# Fitting a nanobody to a ribonuclease P protein

The surface this nanobody covers combines a strand-rich hydrophobic patch, a basic loop and the edge of a helix. It belongs to the ribonuclease P protein component from Muribaculaceae. Every complex described here is a model, and every binding outcome is a prediction drawn from those models, not a measurement.

Target sequence: MDYKLSKDEKLTSRTAIERLFDEGKSIMAFPLRAAYRLRPCGEHPVQFLISIPKKRIRKAVGRVTLRRRTREAYRLARRELLLPALEQHGIGVDIAFVYLDSTPVPYSVISEKMNHLLTRIAQEAAEQQLPDNKEESK

Starting nanobody (VHH): QVQLQESGGGLVQAGGSLRLSCKASGILFSKNVVTWYRQAPGKERELVALIDSDGGTNTVDSVKGRFTISRDNVQNTVYLEMNNLKPEDTAVYYCNAMILRTLEEYWGQGTQVTVSS

Folding the sequences together gives this model.
């Protein structure tokens, strides 16, 4: 299984980010928060971003480390915990991960919480009907 | 303009209970992350509990089972129910709101909680 992240998986569209924060749902597996918005599966099943708030983690080295840990946890978990449900149901998702603690945590904690978040998003994708994702006759 | 106002602090004997309130204007708590912090004399400010926009909560291990965070969206108010208080819970308690889109944070003035033995 290919675990590499491509640049196309980064959520960069201003319009998509605005809709994510305006219309999205959230779940928390402290210290991580995921805002997410289910959408029709397009060219990219998942696009995501990671925010490590400067006012919570003041040192730049800490933010760089936490961003790397969070991205790695996502990278390793997405192929087994998230993508199958999205592909099976023709659903895509935009996700924003936000770090909520005021102190850094070890990778093992981030990995555990990321697995929890992705599992819950996958469960919702399997159960949800998108307002604009109507089944086609044929 | 965002303003946060804490209330409900005071002096209480060990084993007692207090309910802190944080009322907001200029921001909707239902759309943001709201966090209670505390700062004991001579110590750094520490996170105690938080509640997310969807109602999900977290409480740090040192107060888990004793403190509960909740939100009333109609009154735009977040609460910290503190039970079985201990002298080490003595601190100024601060309400904090994080605007999720911008990551801007706002602070209340704090309310003193003093737990006597």

Numbering runs sequentially along each chain, without an antibody scheme. Target residues are labelled as such, and all others belong to the nanobody. Each design is built on and compared with the incumbent, the best so far.

## D52A and L100Y

Problem: In CDR2, D52 forms a salt bridge with target R33. In CDR3, L100 rests against target F21 and R33. What happens with alanine and tyrosine in their places?

Solution: The design is a far poorer predicted binder, with no reliable docking arrangement. Losing the charge or adding bulk could be responsible. The starting nanobody remains the incumbent.

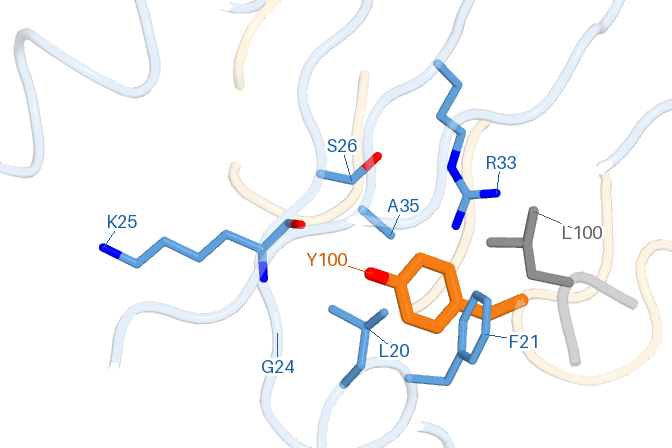
L100Y near target F21 and R33, with the old side chain gray, the new one orange and target residues blue. Only one of the repeated predictions is pictured each time, with dashes for its possible hydrogen bonds; the text counts only contacts that most of the models share.

## T35Y

Problem: T35 in CDR1 hydrogen-bonds to target R56. How does the much larger tyrosine fare?

Solution: It is predicted to boost binding, and this design becomes the incumbent. Y35 keeps the hydrogen bond, lies against target R56 and also bonds to the backbone of target L100. The ring probably adds contact area while extending the hydroxyl's reach.

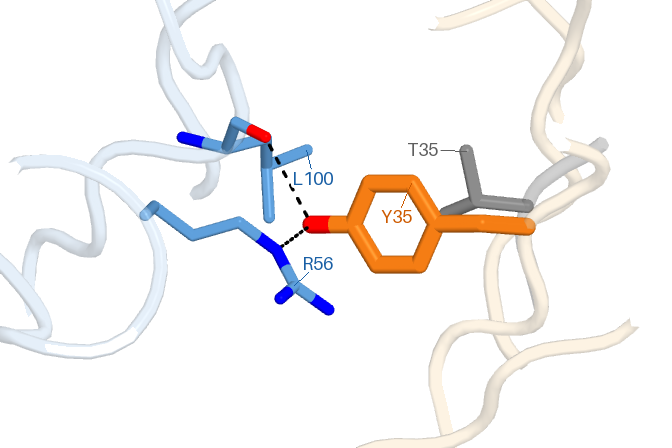
T35Y with target R56 and L100.

## D52E and E105D

Problem: D52 pairs with target R33, while E105 in CDR3 pairs with target R56 and contacts target K55. What if the first acid is lengthened and the second shortened?

Solution: The modelled interface deteriorates sharply, leaving no dependable pose, and both substitutions are dropped. Charge is conserved, so reach may matter at one or both positions.

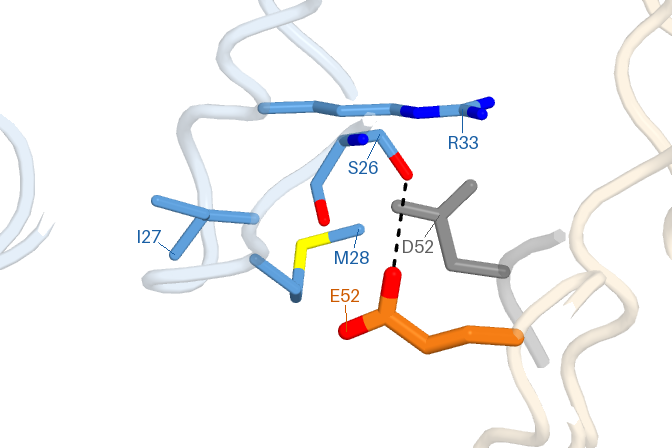
D52E near target M28 and R33.

## G56S

Problem: G56 in CDR2 only grazes target M28. What does a serine do here?

Solution: Serine comes out ahead in the prediction and joins Y35 in the incumbent. It too only grazes target M28, and S53 loses its hydrogen bond to target S26, so the contacts do not explain the gain.

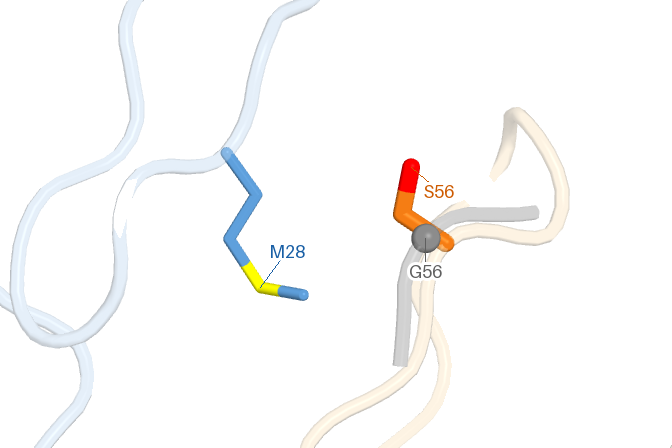
G56S beside target M28.

## Y35F and R101K

Problem: Y35 hydrogen-bonds to target R56 and the target L100 backbone, and R101 in CDR3 lies against target E18 and F21. How do phenylalanine and lysine compare?

Solution: The pair is expected to reduce affinity and is not kept. F35 still contacts target R56 but cannot hydrogen-bond, while K101 touches target F21 and forms a salt bridge with target D22. The missing hydroxyl is a plausible cause, though the lysine may contribute.

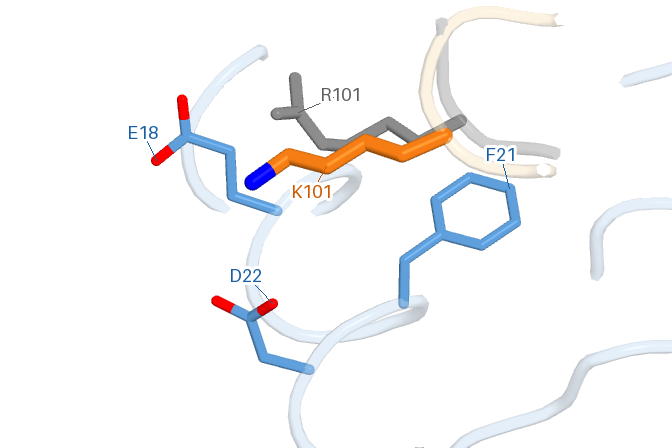
R101K with target E18, F21 and D22.

## S53D

Problem: S53 in CDR2 hydrogen-bonds to target R33. What follows from making it an aspartate?

Solution: The design falls behind in the prediction, so the incumbent stands. Yet D53 forms a salt bridge with target R33 and a hydrogen bond to target S26. Perhaps three consecutive aspartates, at 52, 53 and 54, concentrate too much negative charge.

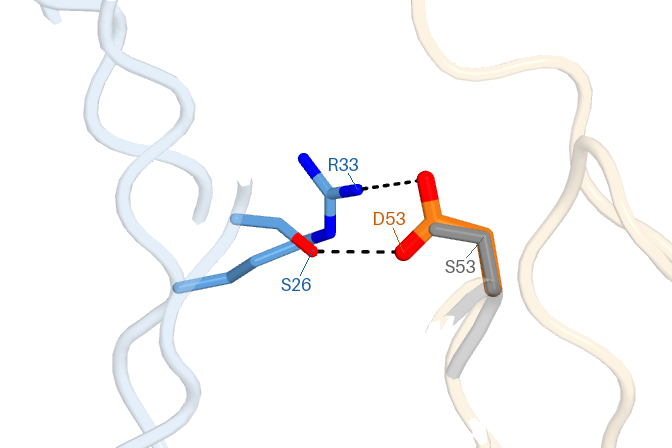
S53D with target S26 and R33.

## L50I and D54L

Problem: In CDR2, L50 nestles against target M28, F30 and L100, while D54 brushes target S26. How does the loop take isoleucine and leucine?

Solution: Predicted binding diminishes greatly, and neither is kept. I50 loses target M28, while L54 spreads over target G24, K25 and S26. Either the altered branching at 50 or the lost acid at 54 could be at fault.

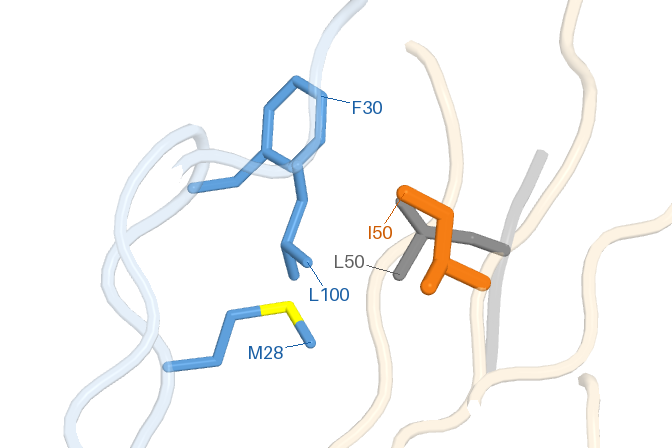
L50I with target M28, F30 and L100.

## D52S

Problem: D52 lies against target R33 and pairs with its charge. What happens with a small, neutral serine?

Solution: This is a much poorer predicted binder, without a trustworthy pose, and it is set aside. Target R33 is left with no acidic partner, which likely costs CDR2 an anchor.

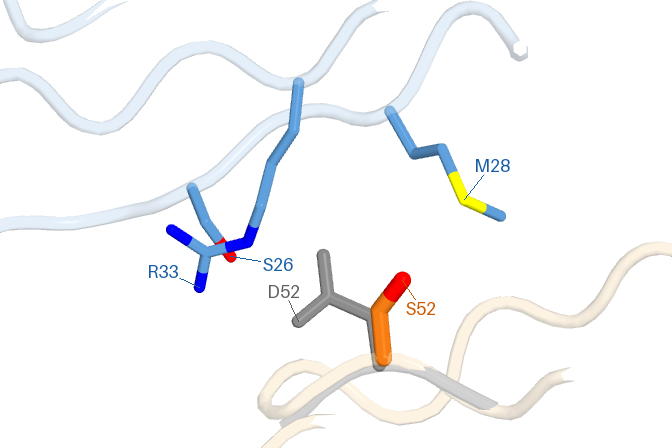
D52S laid onto the earlier design's pose, near target S26, M28 and R33.

## S56L

Problem: S56 makes only glancing contact with target M28. What does a larger, hydrophobic leucine bring?

Solution: Leucine is predicted to diminish binding, so serine stays. L56 does reach target S26, I27 and M28, while framework Y37 trades its hydrogen bond to target S102 for one to target R56. The bulk may shift the nanobody's seating.

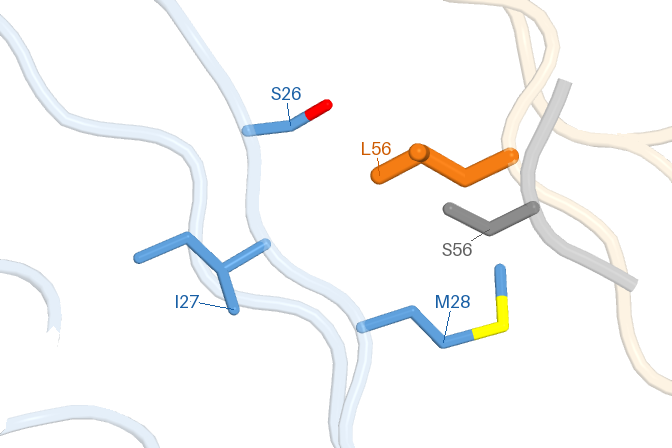
S56L with target S26, I27 and M28.

## N58I

Problem: N58 in CDR2 sits against target F30. How does isoleucine fare beside that aromatic ring?

Solution: The modelled interface deteriorates badly, and N58 is retained. I58 touches target M28 as well as F30, but L50 loses target L100 and Y35 loses its hydrogen bond to target R56. The branched side chain may disturb neighbouring contacts.

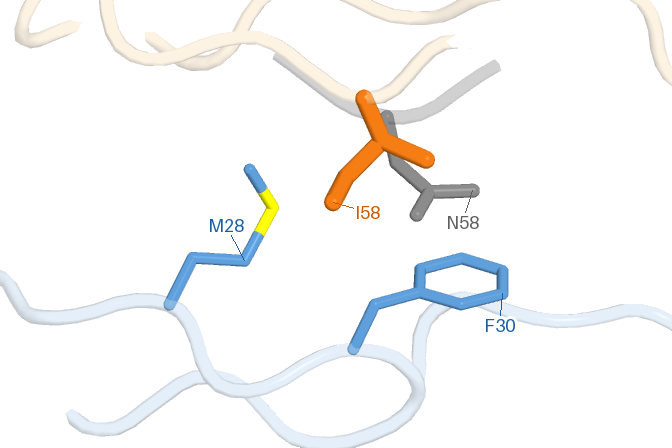
N58I with target M28 and F30.

## E105K

Problem: E105 contacts target K55 and forms a salt bridge with target R56. What does reversing its charge do?

Solution: Expected affinity drops steeply, no convincing complex emerges, and the incumbent holds. Lysine removes the salt bridge and is probably repelled by the basic loop.

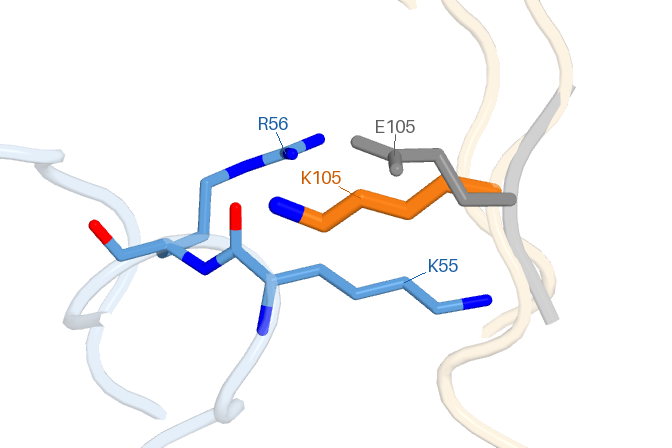
E105K laid onto the earlier design's pose, near target K55 and R56.

## M98Q

Problem: M98 in CDR3 lies against target P53, K55 and R56. How does glutamine, similar in length but polar, compare?

Solution: It comes out far behind in the prediction, with no settled pose, so methionine stays. Proline and the stems of lysine and arginine offer nonpolar surface, which likely suits methionine better than an amide.

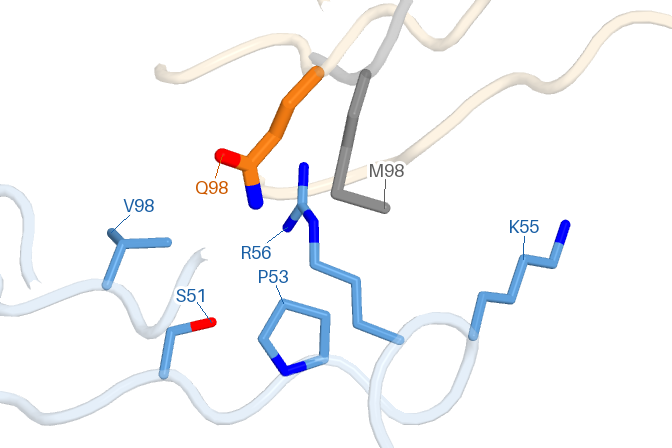
M98Q near target P53, K55 and R56.

## D54K

Problem: D54 has just a light contact with target S26. What is the effect of a lysine here?

Solution: Lysine is predicted to diminish binding severely, yields no credible pose and is discarded. With target K25 nearby and R33 beside this loop, charge may matter even where direct contact is slight.

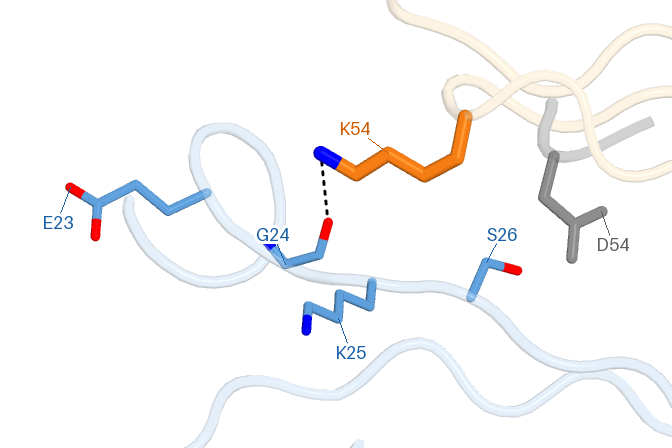
D54K near target E23, G24, K25 and S26.

## N96S

Problem: N96 in CDR3 hydrogen-bonds to target R56. What changes with the shorter serine?

Solution: The design is a poorer predicted binder, leaving the incumbent in place. S96 hardly reaches target R56, and that lost bond probably outweighs a salt bridge gained between R101 and target D22.

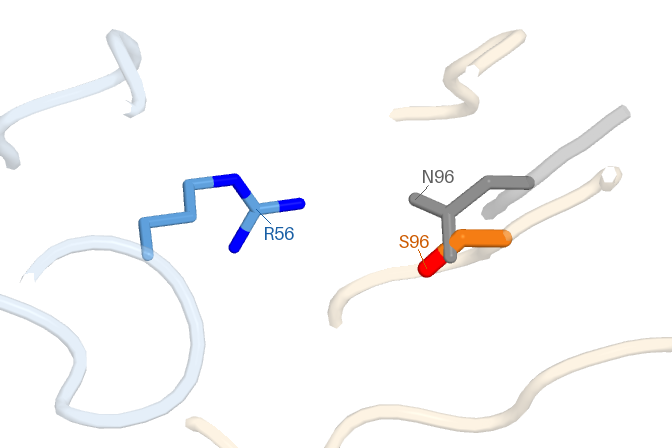
N96S beside target R56.

## D52S and S53D

Problem: D52 forms a salt bridge with target R33, and S53 hydrogen-bonds to the same arginine. What happens when they exchange side chains?

Solution: The modelled interface improves, making this the incumbent, although each substitution alone was predicted to diminish binding. D53 takes over the salt bridge and hydrogen-bonds to target S26, while S52 settles against target M28. Elsewhere, R101 pairs with target D22, and Y37 replaces Y35 in hydrogen-bonding to target R56. The exchange likely works by giving target R33 a partner without adding another acid to the loop.

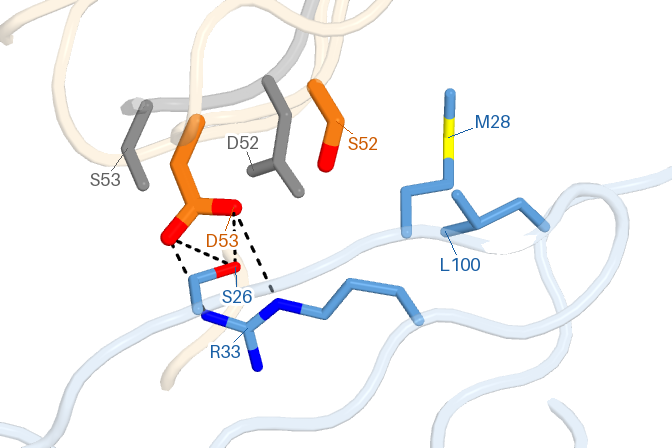
D52S and S53D with target S26, M28, R33 and L100.

## D54E and L103N

Problem: D54 now rests on target S26, and L103 in CDR3 on target P53. How do glutamate and asparagine perform?

Solution: Together they are expected to reduce affinity and are not adopted. E54 extends to target I27, and N103 keeps target P53 while hydrogen-bonding to target S51, but R101 loses target F21. Weaker hydrophobic contact may be the cost, though neither substitution is isolated.

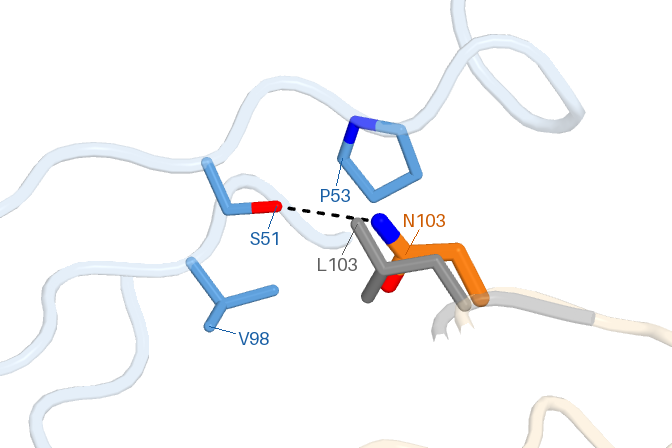
L103N with target S51, P53 and V98.

## The resulting nanobody

The best design carries T35Y, D52S, S53D and G56S. It is a far better predicted binder than the start, and its interface is modelled with confidence.

Final sequence: QVQLQESGGGLVQAGGSLRLSCKASGILFSKNVVYWYRQAPGKERELVALISDDGSTNTVDSVKGRFTISRDNVQNTVYLEMNNLKPEDTAVYYCNAMILRTLEEYWGQGTQVTVSS

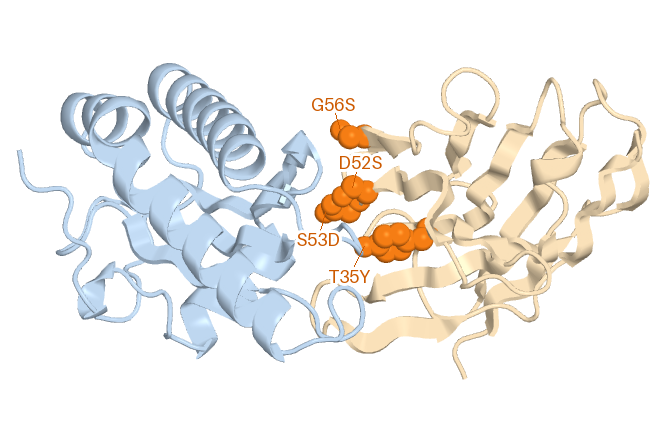
The final complex, with the target pale blue, the nanobody pale orange and side chains that differ from the start as orange spheres.

## What this target wants

The predictions favor an acidic partner for each of two target arginines. Target R33 is best served by D53 with serine at 52, and target R56 by E105, supported by hydrogen bonds from N96 and Y37.

Around these anchors, the models favor tyrosine at 35 to reach the target L100 backbone, methionine at 98 against target P53 and R56, and asparagine at 58 against target F30. Serine is preferred to glycine or leucine at 56. L50 covers target M28 and F30, L100 meets target R33, R101 meets target F21 and D22, and L103 meets target P53, though these were changed only in combination with others.

The predictions argue against lysine at 54 or 105, glutamine at 98, serine at 96 and isoleucine at 58. They also disfavor having an acid at both 52 and 53, or at neither, so those neighbours are best chosen together.